# Varying a minibinder against a putative acetyltransferase

The target is a putative acetyltransferase from Alphaproteobacteria.

Target sequence: MPEIRKARKDDLVDLMEIWRRSVRATHDFLSESDFRAIEAAVAGSYLPEARLWVAVDGRDSPLAFMGLTAAHIDSLFVDPDARGKGLGAQLVAHARQVAGRRLTLEVNEQNEQALGFYQKMGFAVTGRSPRDGDGRPYPLLHMSLRAP

Starting binder: GLQAAIGRAFQNFVNDVKGDPEAGDPLIMLQRILRGLQKLIIILRFFINQLEAQIKKSGGKDKEAKKELKILEKMLKIVKELFDKLDEIYDQ

The predicted pose of the binder on its target:
């Protein structure tokens, strides 16, 4: 019975742990040095400044989070121990409710599980960048939620 | 240097907003502005973190880094305020 709310400052340690656990489970294509560099940027720069929604359990403990800027999903991560409970779909539904428009996102091409998830949610691939936003050799697929 | 890196970040923001000058849809343009501002906020935070680490390494004695830090903190505050105002408009 998860609730979705805005993130607070005291969530950030828990959100960082969700990020670490999720990325280790779904991004095995990252080198260790790239993982550590991205980890530092997420902890130091992204999480403190991003516009975050958090799915919490009955004790108000974070299970998943999503970054949302206008209609663009910046990030969506679910704790591996909370997978299979529809939290990703609930966050996407929340994004549609809050943003009210066609959603967009980028997903690593090599992250087949996330690509499949977004396709199941109705997103279609609209483009590809051969490198990520920092120039690393991890291609990104650009996706848009199709209008009804 | 730092000022040059910030200038490049701001130019990248301007270029991102200009991406399709022939598009007339105000909501698409506002979304591009918001995404660009969010990227700039994150980049300003990154440089602030670098300056804080540099000042700490100097034992608090790097006066030029302290001056630059105050400038970046003011810039971050202004950009976040602008983001918040435009985000309210987008939600309407």
């Amino acid at each position: 019975m998860p609730e979705i709310r805005k993130a607070r400052k005291d969530d950030l340690v828990d959100l960082m742990e969700i990020w670490r656990r999720s990325v280790r489970a779904t991004h095995d294509f990252l080198s260790e040095s790239d993982f550590r560099a991205i980890e530092a940027a997420v902890a130091g720069s992204y999480l403190p400044e991003a516009r975050l929604w958090v799915a919490v359990d009955g004790r108000d403990s974070p299970l998943a989070f999503m970054g949302l800027t206008a209609a663009h999903i910046d990030s969506l991560f679910v704790d591996p121990d909370a997978r299979g409970k529809g939290l990703g779909a609930q966050l996407v539904a929340h994004a549609r409710q809050v943003a009210g428009r066609r959603l967009t996102l980028e997903v690593n091409e090599q992250n087949e599980q996330a690509l499949g998830f977004y396709q199941k949610m109705g997103f279609a691939v609209t483009g590809r960048s051969p490198r990520d936003g920092d120039g690393r050799p991890y291609p990104l697929l650009h996706m848009s939620l199709r209008a009804p | 240097g730092l000022q040059a890196a910030i200038g490049r970040a701001f130019q990248n923001f301007v270029n991102d907003v200009k991406g399709d000058p022939e598009a007339g849809d105000p909501l698409i343009m506002l979304q591009r502005i918001l995404r660009g501002l969010q990227k700039l906020i994150i980049i300003l935070r990154f440089f602030i973190n670098q300056l804080e680490a540099q000042i700490k390494k100097s034992g608090g004695k790097d006066k030029e880094a302290k001056k630059e830090l105050k400038i970046l903190e003011k810039m971050l505050k202004i950009v976040k305020e602008l983001f918040d105002k435009l985000d309210e408009i987008y939600d309407q």

All structures and outcomes described here are computed predictions, and none has been checked by measurement.

## 1. N49Q/K80N

Binder N49, on helix 2, hydrogen-bonds to the backbone of target G44, while K80, on helix 3, forms a salt bridge with target E49. Changing both is predicted to impair binding severely. Q49 keeps the hydrogen bond, but the short, neutral N80 hardly reaches the glutamate, making the lost charge pair the likelier cause.

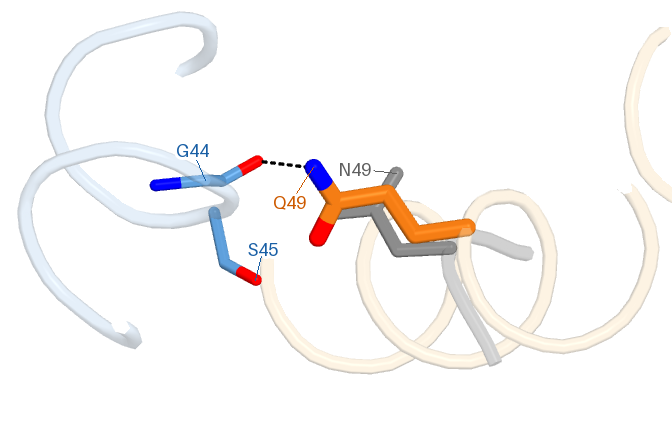
N49Q near target G44 and S45, with the old side chain in gray, the new one in orange and target residues in blue. Throughout, dashed lines are the polar contacts of just the one model drawn; the discussion ignores those that don't recur across predictions.

## 2. Q31E/D91N

On helix 2, binder Q31 rests against target A70 and A71; D91, on helix 3, has no lasting partner. The mutant outperforms the start in silico and becomes the running best. E31 stays on A70, N91 grazes target V98, and binder Y90 gains contact with target R101. An acid may suit this arginine-bearing region, though either mutation could be responsible.

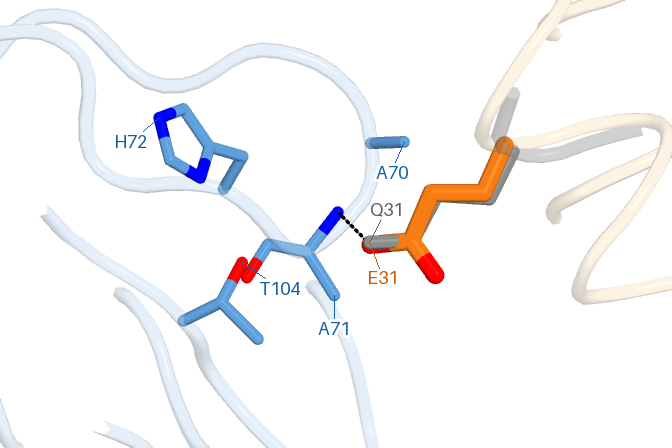
Q31E beside target A70, A71, H72 and T104.

## 3. I41H/I42A

These helix 2 isoleucines both meet the target, I41 at E49 and I42 at S45 and Y46. Replacing them puts the mutant far behind in the prediction, with no reliable placement on the target. A polar histidine and a small alanine probably remove too much nonpolar surface.

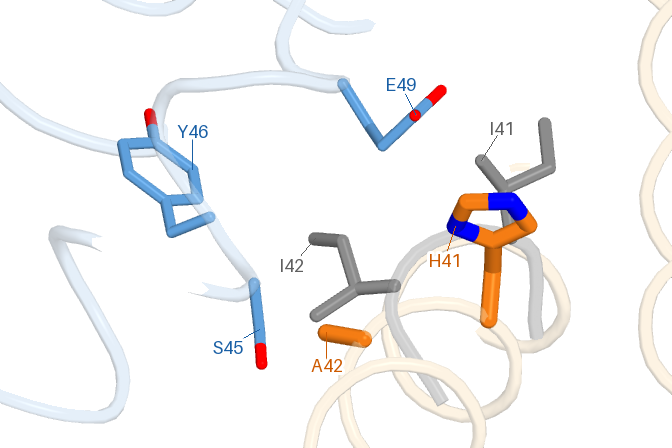
I41H and I42A with target S45, Y46 and E49.

## 4. I41V/N49E

Binder I41 leans on target E49, and binder N49 bonds to the target's G44 backbone. This mutant underperforms the running best in silico. Valine preserves its contact, but the new glutamate loses the hydrogen bond, plausibly because a carboxylate cannot donate one as an amide can.

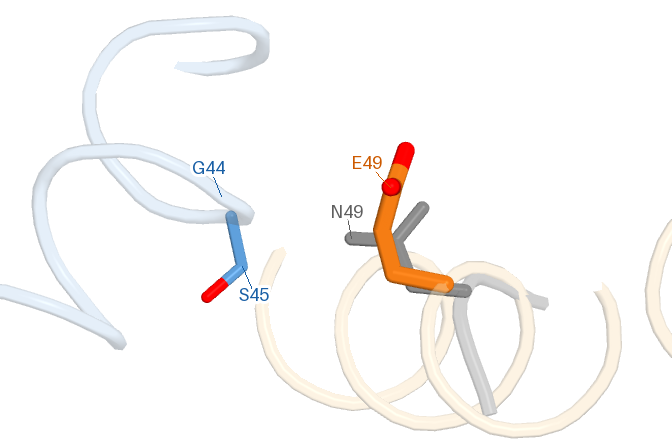
N49E near target G44 and S45.

## 5. L34Q/R45N

On helix 2, L34 brushes target T69 and A70, while R45 lies against target S45 and pairs with E49. Predicted binding is greatly impaired, and the binder's position becomes uncertain. Asparagine lacks arginine's reach and charge, a likely cost, although making position 34 polar may also matter.

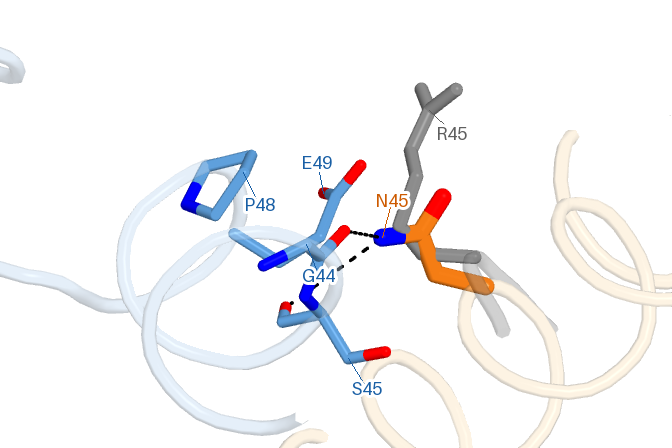
R45N with target G44, S45, P48 and E49.

## 6. E31G/D84E

Binder E31 touches target A70, and D84, on helix 3, forms a salt bridge with target R51. The prediction is essentially unchanged, so the running best stays. G31 scarcely meets A70, E84 lets go of R51, and binder Y90 leaves target R101. The contacts do not explain why these losses are tolerated.

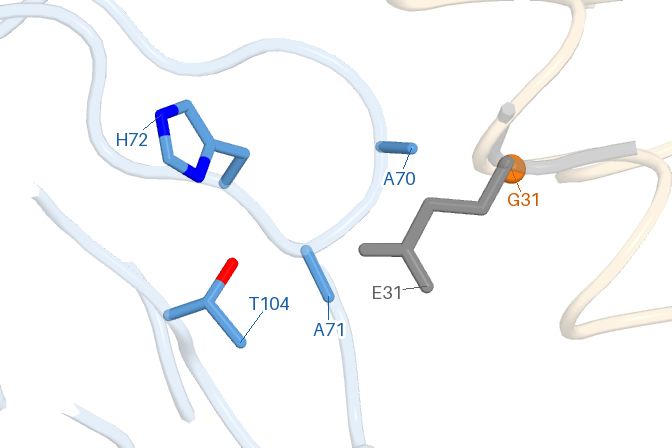
E31G beside target A70, A71, H72 and T104.

## 7. E31D/Q38M

Binder E31 sits on target A70; further along helix 2, Q38 touches target T69 and hydrogen-bonds to the E49 backbone. The pair is predicted to improve binding, and both mutations carry forward. D31 adds a hydrogen bond to the target's A71 backbone, while M38 trades glutamine's contacts for packing against E49 and A50. The shorter acid, the flexible nonpolar methionine or both may fit more snugly.

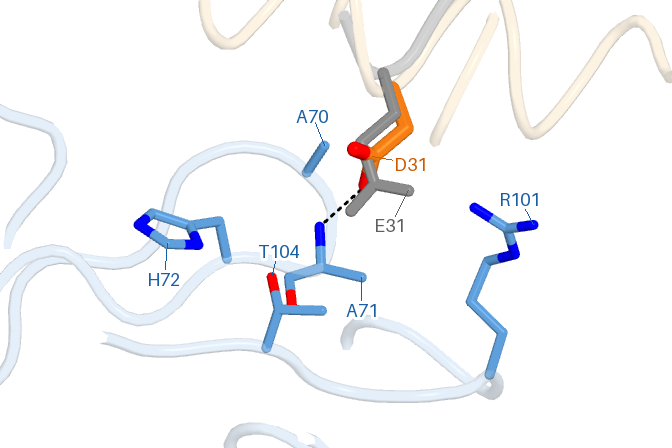
E31D among target A70, A71, H72, R101 and T104.

## 8. I42R/K80F

Binder I42 nestles against target S45 and Y46, and K80 pairs with target E49. The mutant underperforms by a wide margin in silico. R42 keeps Y46 and finds a salt bridge with target D74, but loses S45; F80 only skims E49 and R51. The new charge pair apparently cannot repay what is lost.

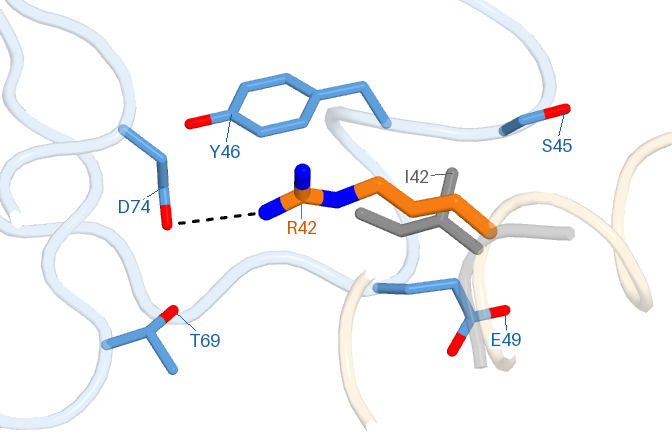
I42R with target S45, Y46, E49, T69 and D74.

## 9. L34E/I41R

In the running best, L34 contacts target A70 and I41 contacts target E49. With both charged, the mutant comes out behind in the prediction. Yet E34 retains A70, and R41 adds a salt bridge and a backbone hydrogen bond to E49. The contacts offer no explanation, though stripping water from charged groups could be costly.

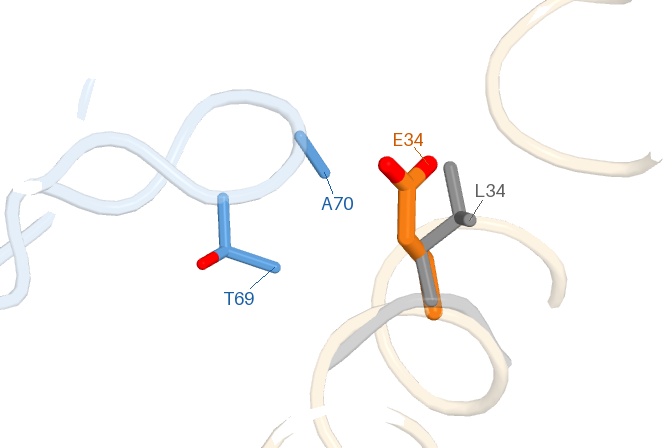
L34E next to target T69 and A70.

## 10. E22D

E22 lies in a binder loop, without a persistent target contact. Shortening it leaves predicted binding about the same, and the mutation is not kept. D22 finds no partner either, which probably accounts for the tie.

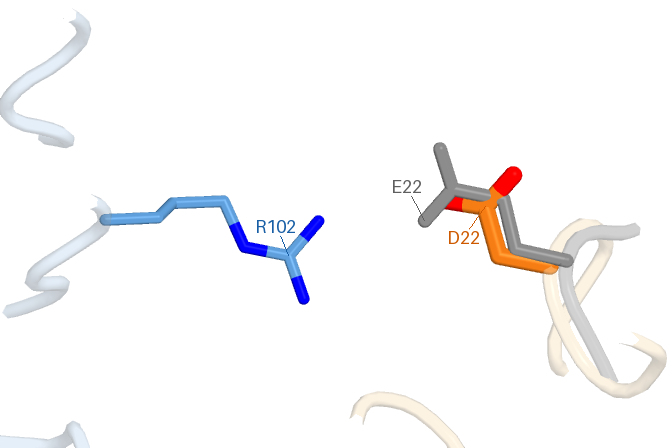
E22D and target R102.

## 11. L27Y/K80H

Binder L27, early in helix 2, rests on target R101, and K80 pairs with target E49. The mutant draws level in silico and is set aside. Y27 still meets R101, although binder Y90 loses its hydrogen bond there. H80 hydrogen-bonds to E49, which neither asparagine nor phenylalanine does, suggesting that a polar link can stand in for the salt bridge.

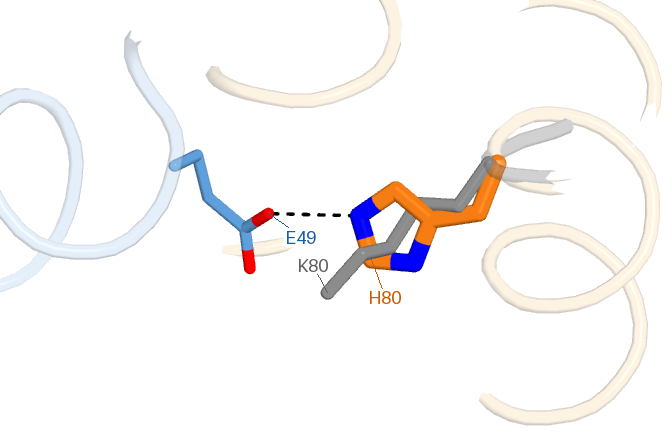
K80H and target E49.

## 12. L76M

On helix 3, L76 makes only glancing contact with target E49. Methionine makes no appreciable difference to the prediction, so leucine stays. M76 remains peripheral, and binder M38 slips off E49 at no evident cost.

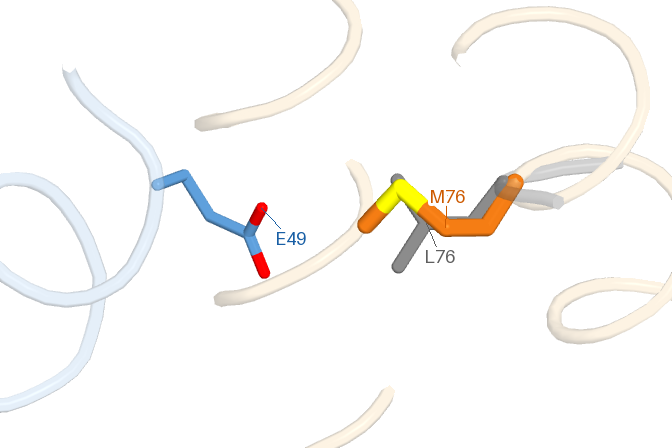
L76M near target E49.

## 13. D87S

Binder D87, on helix 3, forms a salt bridge with target R51. The mutant matches the running best in silico without replacing it. Both that bridge and the hydrogen bond from binder Y90 to target R101 disappear. Perhaps binder D84 is partner enough for R51.

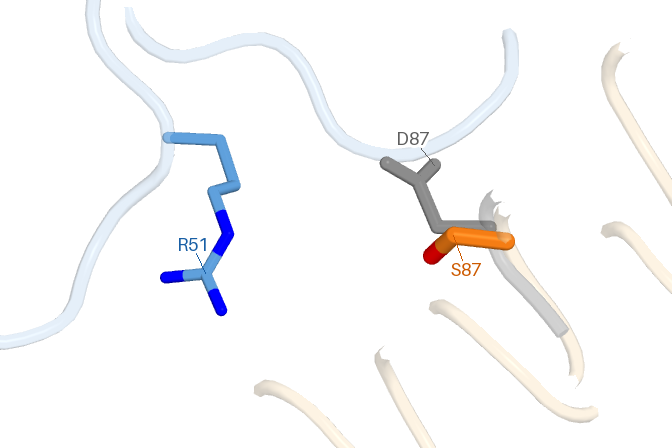
D87S and target R51.

## 14. D31R/D84L

Binder D31 touches target A70 and bonds to the A71 backbone, while D84 pairs with target R51. Removing both acids is predicted to impair binding. R31 loses the hydrogen bond and approaches target R102, L84 hardly meets R51, and binder Y90 separates from target R101. Repulsion between the arginines is a plausible contributor, alongside the lost contacts.

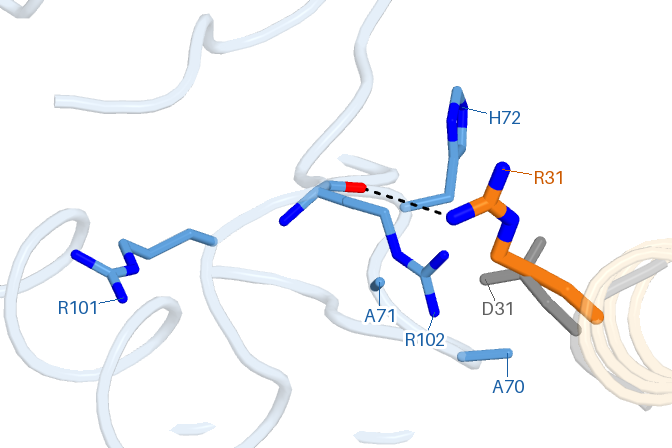
D31R among target A70, A71, H72, R101 and R102.

## 15. D31N/F83L

Binder D31 engages target A70 and A71, and F83, on helix 3, lies across target R51 and T69. This mutant falls behind in the prediction. N31 keeps only A70 and L83 only R51; binder M38 shifts from target E49 to R51, and Y90 loses target R101. Either the missing charge or the missing ring could loosen the fit.

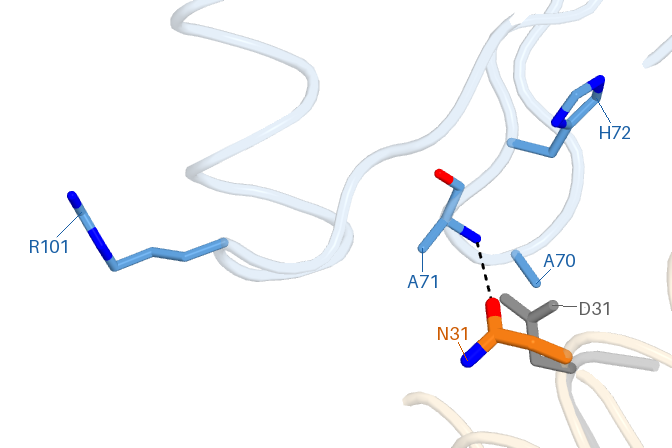
D31N beside target A70, A71, H72 and R101.

## 16. R32H

Binder R32, on helix 2, has no stable contact with the target. The histidine mutant comes out ahead in the prediction and becomes the running best. H32 has no partner either, but helix 1 now engages: R8 meets target D134, N12 hydrogen-bonds to the backbone of target G133, and D16 sits near the like-charged target E106. The benefit seems indirect, perhaps through how helix 1 settles.

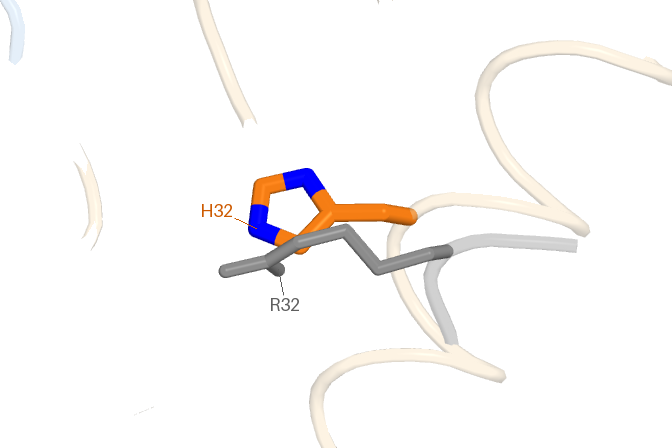
R32H, with no target residue close enough to be drawn.

## What the predictions favor

The best design overall carries Q31D/R32H/Q38M/D91N and far outperforms the start in silico.

Final binder: GLQAAIGRAFQNFVNDVKGDPEAGDPLIMLDHILRGLMKLIIILRFFINQLEAQIKKSGGKDKEAKKELKILEKMLKIVKELFDKLDEIYNQ

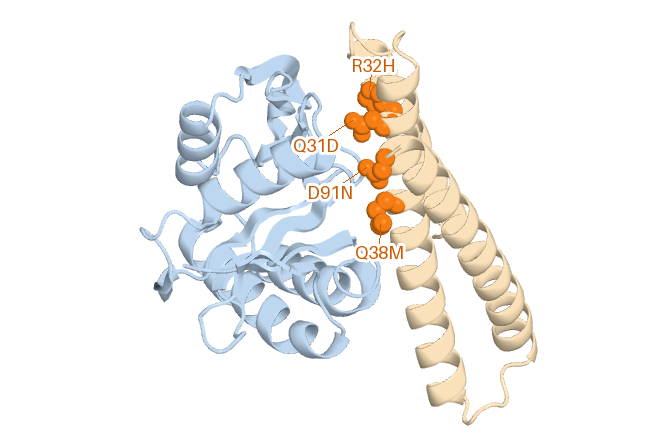
The final complex, with the target in pale blue, the binder in pale orange and side chains that differ from the start as orange spheres.

The predictions favor a nonpolar stripe along binder helix 2: L34 on target A70, M38 on E49 and A50, I41 on E49, and I42 on S45 and Y46. The aromatic F83 and Y90 extend it onto helix 3.

Around this stripe, they favor matched polar partners. Target E49 takes binder R45 plus a lysine or hydrogen-bonding histidine at 80. Target R51 pairs with an acid at binder position 84 or 87, and the target's G44 backbone suits an amide at binder position 49. The best design also has aspartate at 31, near target R101 and R102, and histidine at 32, the only improving mutation tested alone.

The changes to avoid are polar or charged residues in the stripe, much smaller side chains at 42 or 45, an acid at binder position 49, arginine at 31, loss of the ring at 83, and a residue at 80 that cannot bond to target E49. Each of these cautions comes from a double mutant, so the blame on any single position remains an inference.